Remodelling a nanobody against the bacterial ribosomal protein bL17

Arg39 is the most distinctive residue of this site: a long, positively charged side chain on a β-strand of the target, the bacterial large ribosomal subunit protein bL17. Around it lie Lys41, Val42, Ile124, Leu126 and Glu128 on neighbouring strand positions, the aromatic Tyr37 on a helix, and a stretch running from Leu112 through Lys113 and Leu114 to the acidic Asp115. The binder is a nanobody, and residues in both chains are numbered sequentially.

Target sequence: MARRNIRGKTGVRFKAGWTKAKNKSMLRNVVSELIVYGRVKVTHATAKQLVSLADRLVTYAKRGDLHSRRLAARYVRPIIADKKTGQTALQKLFDEVAPRYVDRNGGYTRILKLDNREGDNAPICLVELV

Starting nanobody: QVQLVESGGGLVQAGGSLRLSCAASGFTFSRNMMHWYRQAPGKEREWVAAISSSGSRTHYADSVKGRFTISRDNAKNTVYLQMNSLKPEDTAVYYCNVREWSGNRYLGDYWGQGTQVTVSA

The predicted pose of the binder on its target:
């Protein structure tokens, strides 16, 4: 029997002291900020996970159907993107973000490495929608 | 107030070179990543290059990698774009850009007026 069947379900490896649930909660927060503001500062490790999630969400929003909206809602927080109109982050994803990429297939983000902070030397990145 | 002033654009033959400059004021230049964008007629503005605050990290769009070099001089509050092996498809208005941040919170962009680069066949 192939070793692939044993490794199965997630493929995601958590850092020490970090739970699967806490990782998902963090990703929901940062992808929602990415949708609302177009840019976030995160660690390089988070940036790699964020790129994959953001690509999937934009793909759902380009399809635009109810099933795709329900799938996206599993990750996108119910936060307000525009206080003047009451637009939510999910509405912004479907109505503003996805239309910008009608002619693009994948690769909806870029990662820009910032200088490492002295002190903690953490590898920090800017992730932004293209 | 933030000011970004681009210069160095012009008309050049394909295969030629230009060096763009962007003079910055009104913010702490040495603490900010700087970007170049360009916009060809009838097209959306596209990202070209970025340089970290110290200058130690540079990033390029695939269409310009190997031909363009971004650099900065923090003592002069100036960012540069050296453009070599220019092609007609590089014809565009080139813009200098900085993101405004409060901590990790994005607040918006500042843009210069742009400088025209025209590459003839």
């Amino acid at each position: 029997m192939a070793r692939r069947n044993i490794r199965g379900k997630t493929g995601v490896r958590f850092k020490a002291g970090w739970t699967k649930a806490k990782n998902k909660s963090m990703l929901r927060n940062v992808v929602s900020e990415l949708i609302v503001y177009g840019r976030v500062k995160v660690t390089h490790a988070t940036a790699k996970q964020l790129v994959s999630l953001a690509d999937r969400l934009v793909t759902y929003a380009k399809r635009g159907d109810l099933h795709s909206r329900r799938l996206a809602a599993r990750y996108v927080r119910p936060i307000i993107a525009d206080k003047k109109t009451g637009q939510t982050a999910l509405q912004k994803l479907f109505d503003e973000v996805a239309p910008r990429y009608v002619d693009r297939n994948g690769g909806y983000t870029r990662i820009l490495k910032l200088d490492n902070r002295e002190g903690d030397n953490a590898p920090i990145c800017l992730v932004e929608l293209v | 107030q933030v000011q970004l002033v681009e210069s160095g654009g012009g008309l050049v033959q394909a295969g030629g070179s230009l060096r763009l400059s962007c003079a910055a004021s009104g913010f702490t230049f040495s603490r900010n990543m700087m970007h170049w964008y360009r916009q060809a007629p009838g097209k959306e503005r596209e990202w070209v290059a970025a340089i970290s605050s110290s200058g130690s990290r540079t990033h390029y769009a695939d269409s310009v990698k190997g031909r363009f070099t971004i650099s900065r001089d923090n003592a002069k509050n100036t960012v540069y774009l050296q453009m070599n092996s220019l092609k007609p498809e590089d014809t565009a208005v080139y813009y200098c850009n900085v993101r405004e941040w409060s901590g990790n919170r994005y607040l918006g962009d500042y843009w210069g007026q742009g400088t025209q680069v025209t590459v003839s066949a």

In the starting model, the nanobody's CDR2 serines hydrogen-bonded to Asp115, while CDR3 covered Arg39 and Lys41. Nothing here was measured in a laboratory: the structures are computed, and each effect was called from a structure prediction model's own confidence in the interface.

Step 1. Applied to the working design, the mutations Met33 to Ser (CDR1), Arg57 to Thr (CDR2) and Asn104 to Asp (CDR3) were predicted to disfavor binding strongly. Met33 had rested on target Leu112 and Leu114, Arg57 had hydrogen-bonded to Asn116 and the backbone of Leu114, and Asn104 had touched Lys41. None of the three replacements was placed confidently, so the contacts cannot explain the result. One possible factor is that serine is too small and polar to replace methionine beside leucines. The working design stayed as it was.

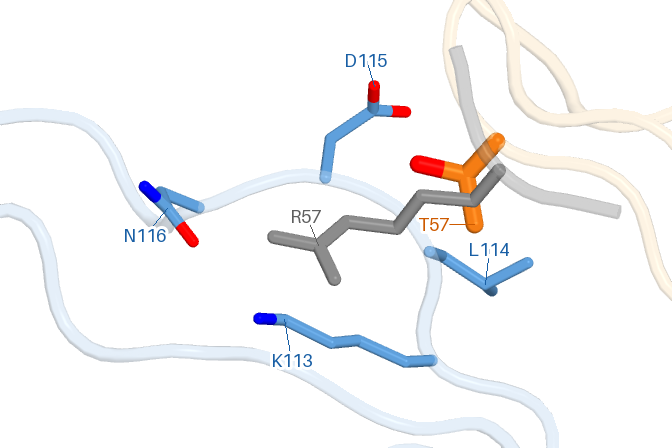
Arg57 to Thr in CDR2, with target residues Lys113, Leu114, Asp115 and Asn116; the old side chain is gray, the new one orange and the target blue. The close-ups each come from a single predicted structure, whose polar contacts are dashed; the text goes by what most predictions agree on, which may be fewer bonds.

Step 2. The Ser53 to Asp, Arg57 to Lys variant, with both changes in CDR2, was predicted to keep the affinity of the working design. Asp53 kept its backbone hydrogen bond to target Asp115 but brought a second negative charge close to it. Lys57 still lay against Lys113 and hydrogen-bonded to the backbone of Leu114, though the bond to Asn116 was gone. Lysine probably served because it is also long and positively charged. The variant was not carried forward.

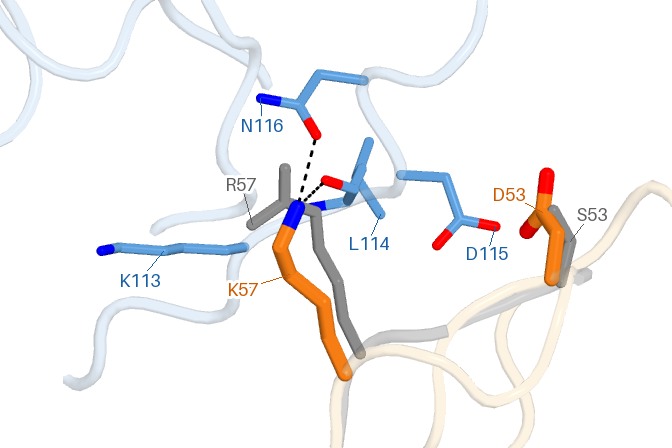
Ser53 to Asp and Arg57 to Lys, with target residues Lys113, Leu114, Asp115 and Asn116.

Step 3. Following Met33 to Ile (CDR1) and Arg99 to Thr (CDR3), the target was expected to be bound better than by the working design. Ile33 packed against Leu114 and Leu126. Arg99 had paired with target Glu128 while crowding Arg39, a like charge; Thr99 gave up that pairing and hydrogen-bonded to Arg39 instead. Nanobody His35 and Asn97 also gained hydrogen bonds, to Glu128 and Arg39, while Arg57 lost its own two. Relief of the repulsion at Arg39 is a likely contributor, but the two mutations were not separated. Both were carried forward.

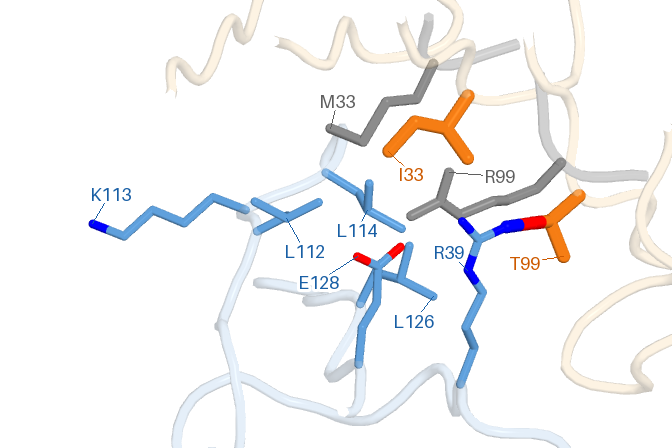
Met33 to Ile and Arg99 to Thr, with target residues Arg39, Leu112, Lys113, Leu114, Leu126 and Glu128.

Step 4. In the presence of Asn104 to Phe in CDR3, binding to the target appeared enhanced in the model. Asn104 had made only a marginal contact with Lys41. Phe104 lay across Lys41, Val42 and Ile124, and nanobody His35 gained a hydrogen bond to Arg39. The likely reason is that a large aromatic ring can cover the greasy side chains of Val42 and Ile124, which a small polar asparagine did not reach. Phe104 joined the working design.

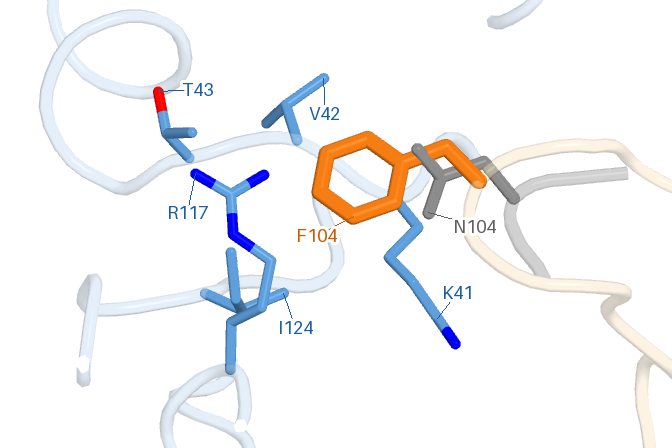
Asn104 to Phe, with target residues Lys41, Val42, Thr43, Arg117 and Ile124.

Step 5. Applied to the working design, Asn97 to Tyr and Thr99 to Pro, both in CDR3, were predicted to disfavor binding. Tyr97 kept the hydrogen bond to Arg39 and added packing against it. Pro99 packed on Arg39 but lost Thr99's hydrogen bond, as expected of a side chain with no polar group. His35 also let go of Arg39, and Phe104 of Val42. Which mutation did the harm is unresolved, and neither was kept.

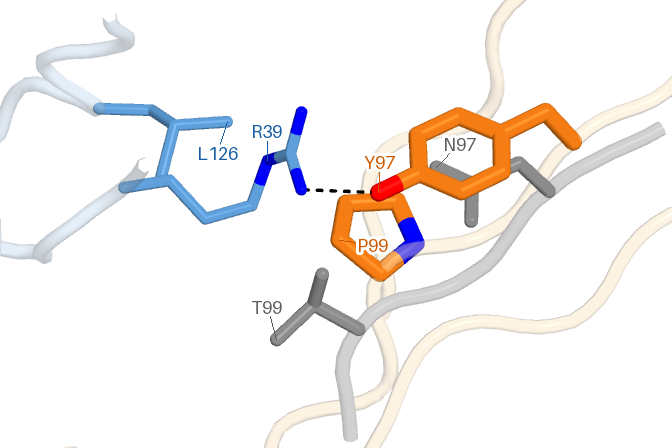
Asn97 to Tyr and Thr99 to Pro, with target residues Arg39 and Leu126.

Step 6. The Phe104 to Arg, Tyr106 to Pro variant, changed twice in CDR3, was predicted to lose affinity for the target. Arg104 formed a salt bridge with target Glu33 and touched Val30 and Val40, but abandoned Val42 and Ile124. Pro106 still packed on the target's Tyr37 and also met Arg39. Nanobody His35 and Tyr37 both lost their hydrogen bonds to Arg39. The new salt bridge probably did not repay the lost aromatic cover, though the pair was tested only together. The working design stood.

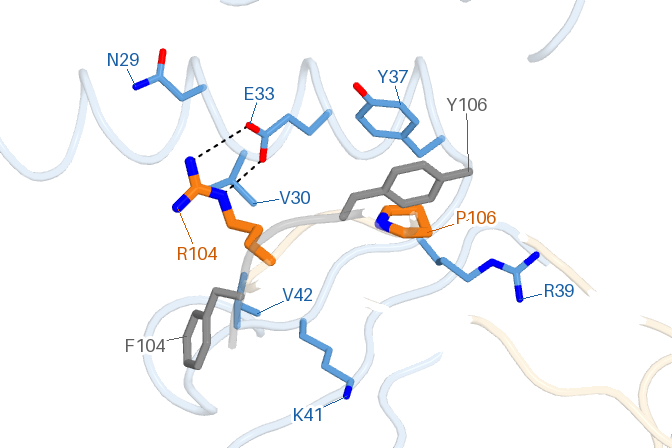
Phe104 to Arg and Tyr106 to Pro, with target residues Asn29, Val30, Glu33, Tyr37, Arg39, Lys41 and Val42.

Step 7. Following Thr99 to Arg and Phe104 to Asn, which restored the starting residues at two CDR3 positions, the target was expected to be bound far worse than by the working design. Arg99 regained its salt bridge with Glu128, but again sat close to the like-charged Arg39. Asn104 touched only Lys41, and the hydrogen bonds from His35 and Asn97 to Arg39 disappeared. Renewed repulsion at Arg39 and lost greasy contact could both have contributed. Neither mutation was kept.

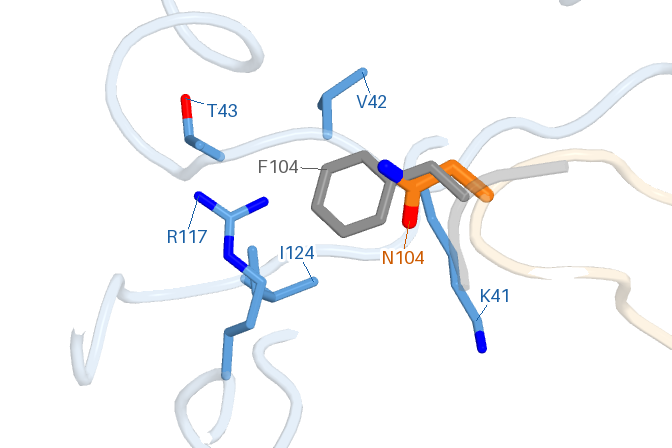
Phe104 to Asn, with target residues Lys41, Val42, Thr43, Arg117 and Ile124.

Step 8. In the presence of Arg57 to Thr (CDR2) and Thr99 to Arg (CDR3), binding to the target appeared greatly diminished in the model. Thr57, much shorter than arginine, scarcely reached Lys113. Arg99 once more paired with Glu128 while crowding Arg39. Tyr106 gained a hydrogen bond to Arg39, but His35 and the nanobody's Tyr37 lost theirs. Like charges at Arg39 are again a plausible cause, with the share due to Thr57 unknown. The working design was unchanged.

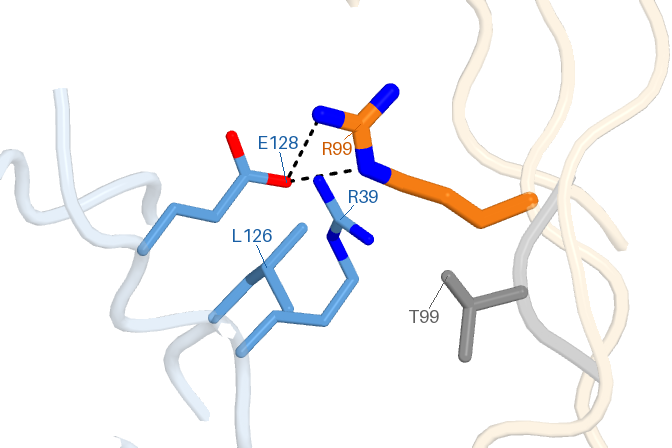
Thr99 to Arg, with target residues Arg39, Leu126 and Glu128.

Step 9. Applied to the working design, Thr99 to Lys in CDR3 was predicted to disfavor binding. Here position 99 was tested alone. Lys99 packed against Arg39 but lost threonine's hydrogen bond and formed no salt bridge with Glu128. His35 lost its contacts with Arg39, and Ile33 its contact with Leu126. The simplest inference is that a positive charge is poorly suited to a place beside Arg39. Thr99 remained.

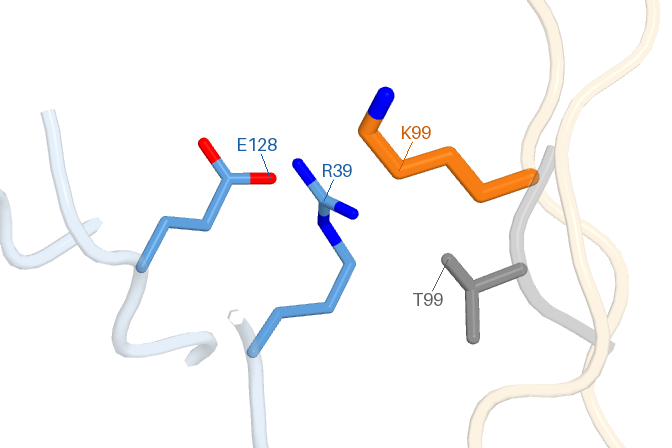
Thr99 to Lys, with target residues Arg39 and Glu128.

Step 10. The Arg31 to Asp (CDR1), Ser54 to Asn (CDR2), Phe104 to Tyr (CDR3) variant was predicted to lose affinity for the target. Arg31 had formed a salt bridge with target Glu118; Asp31 made no steady contact. Asn54 kept both hydrogen bonds to Asp115 and packed on it as well. Tyr104 held Lys41 and Ile124 and hydrogen-bonded to Arg117, but lost Val42. Tyrosine's polar hydroxyl may suit this greasy patch less well, yet the blame cannot be divided among three mutations. None was kept.

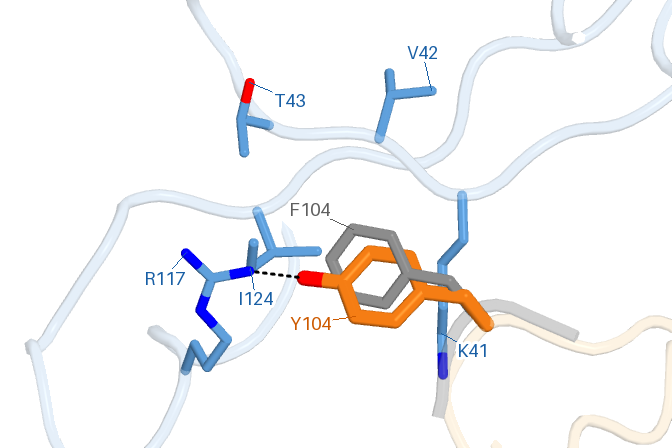
Phe104 to Tyr, with target residues Lys41, Val42, Thr43, Arg117 and Ile124.

Step 11. Following Ser53 to Val (CDR2), Tyr106 to Arg and Asp109 to Glu (both CDR3), the target was expected to be bound as well as by the working design. Val53 replaced serine's side-chain hydrogen bond to Asp115 with one from its backbone. Arg106 still packed on the target's Tyr37, and Glu109 kept the salt bridge with Arg39. Binding probably held because each position retained its main partner. The set was not carried forward.

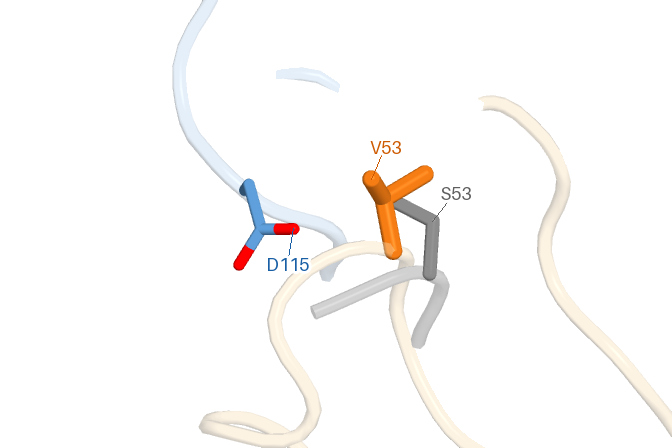
Ser53 to Val, with target residue Asp115.

Step 12. In the presence of Arg57 to Leu in CDR2, binding to the target appeared unaffected in the model. In the working design Arg57 packed on Lys113, a like charge. Leu57 kept that contact and added one with Leu114. Greasy contact probably made up for the lost charge, which suggests that reach matters more here than a positive end. Arg57 stayed.

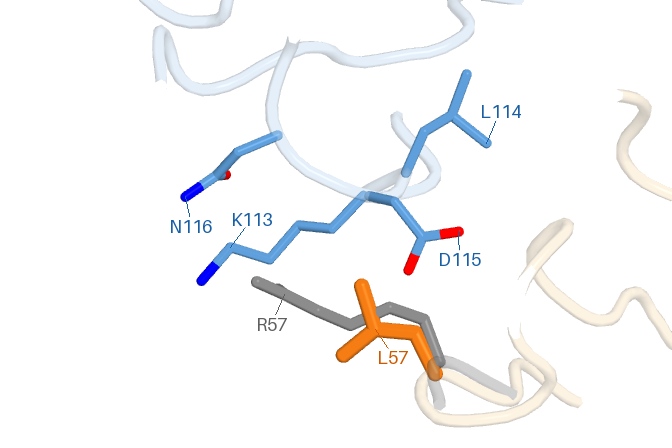
Arg57 to Leu, with target residues Lys113, Leu114, Asp115 and Asn116.

Step 13. Applied to the working design, Arg31 to Lys in CDR1 was predicted to be binding-neutral. Arg31 had paired with Glu118, whereas Lys31, though also positively charged, made no steady contact with the target. The salt bridge therefore seems to have added little to the predicted binding. Arg31 was retained.

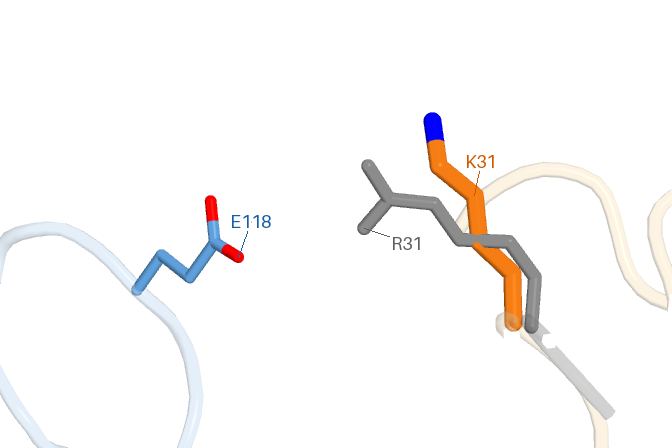
Arg31 to Lys, with target residue Glu118.

Step 14. The Tyr106 to Asp variant, a single change in CDR3, was predicted to lose affinity for the target. Tyr106 had packed against the target's Tyr37. Asp106 gave up that contact for a salt bridge with Arg39, while His35 and the nanobody's own Tyr37 lost their hydrogen bonds to Arg39. Asp109 already supplied a negative charge to Arg39, so a second one probably could not repay the lost packing. Tyr106 stayed.

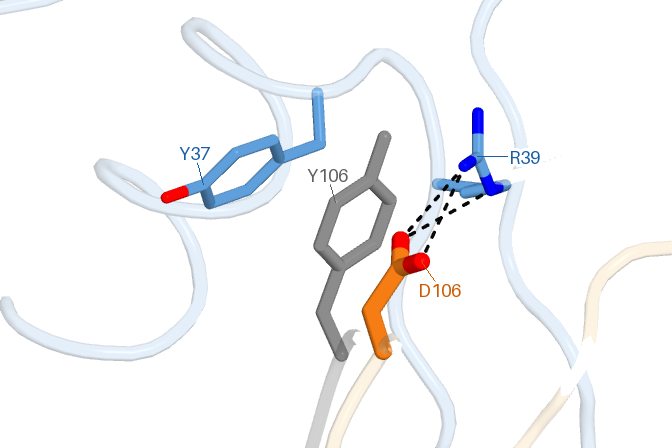
Tyr106 to Asp, with target residues Tyr37 and Arg39.

Step 15. Following Ile33 to Met, His35 to Thr (both CDR1) and Phe104 to Leu (CDR3), the target was expected to be bound worse than by the working design. Met33 kept the contacts with Leu114 and Leu126. Thr35 lost histidine's hold on Arg39, and Leu104 touched Lys41 but neither Val42 nor Ile124. Leucine is smaller than phenylalanine and has no ring, which may explain its shorter reach. The three effects cannot be separated, and none of the mutations was kept.

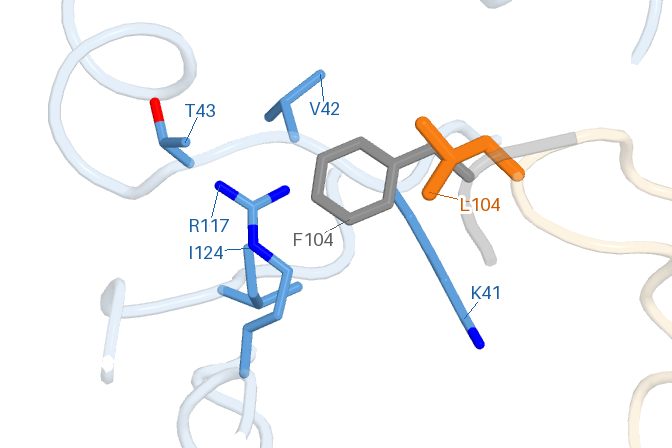
Phe104 to Leu, with target residues Lys41, Val42, Thr43, Arg117 and Ile124.

Step 16. In the presence of Asn32 to Glu (CDR1), Ser52 to Val and Arg57 to Lys (both CDR2), binding to the target appeared enhanced in the model. Glu32, like Asn32, made no steady contact. Val52 exchanged serine's hydrogen bond to Asp115 for packing on Leu114 and Asp115. Lys57 packed on Lys113 and Leu114 and hydrogen-bonded to the backbone of Leu114. Added greasy contact at Leu114 is a likely contributor, but no single mutation can be credited. All three were carried forward.

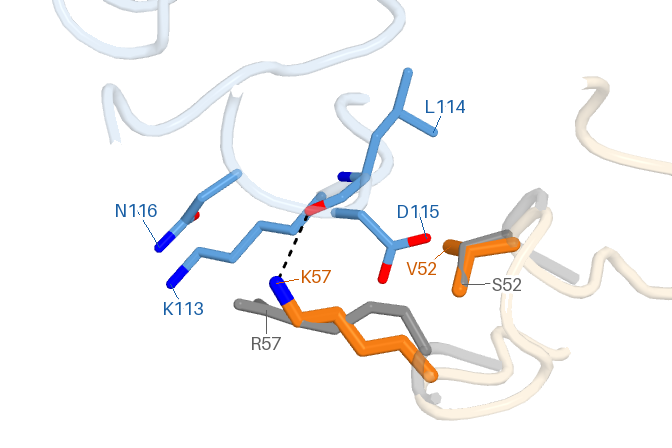
Ser52 to Val and Arg57 to Lys, with target residues Lys113, Leu114, Asp115 and Asn116.

The design from step 16 was the overall best, predicted to bind far better than the starting nanobody. It differs by Asn32 to Glu, Met33 to Ile, Ser52 to Val, Arg57 to Lys, Arg99 to Thr and Asn104 to Phe.

Final nanobody: QVQLVESGGGLVQAGGSLRLSCAASGFTFSREIMHWYRQAPGKEREWVAAIVSSGSKTHYADSVKGRFTISRDNAKNTVYLQMNSLKPEDTAVYYCNVTEWSGFRYLGDYWGQGTQVTVSA

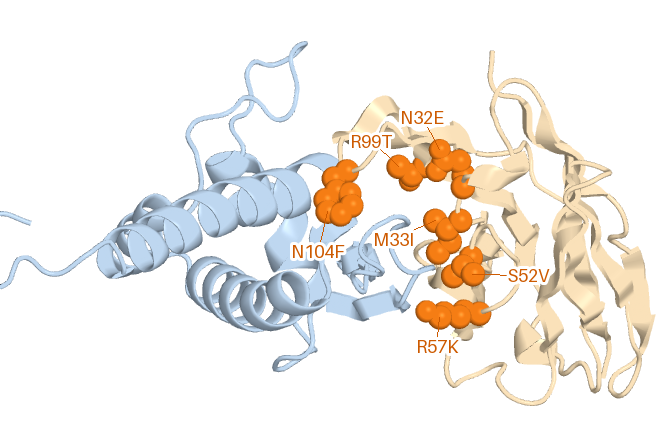
The whole final complex, with the target in pale blue, the nanobody in pale orange and the side chains that differ from the start as orange spheres.

What this target wants from a binder, as far as the predictions go, begins at Arg39. They favor a small polar residue at position 99: threonine outperformed lysine in a direct test, and arginine fared badly in company. An acid at 109, aspartate or perhaps glutamate, can supply the opposite charge. Position 104 favors phenylalanine over Lys41, Val42 and Ile124. It beat asparagine directly; tyrosine, leucine and arginine appeared only in losing combinations. Position 106 should keep its packing on the target's Tyr37, which aspartate lost.

At the other end, the predictions favor CDR2 serines that hydrogen-bond to Asp115, with some freedom at 53, and a side chain at 57 long enough to lie along Lys113 and Leu114. Lysine, arginine and leucine all served there, while threonine appeared only in poor combinations. Isoleucine at 33 and valine at 52 fit the leucine-lined surface, though neither was tested alone. Above all, avoid placing positive charge beside Arg39, or trading broad greasy contact for a lone salt bridge.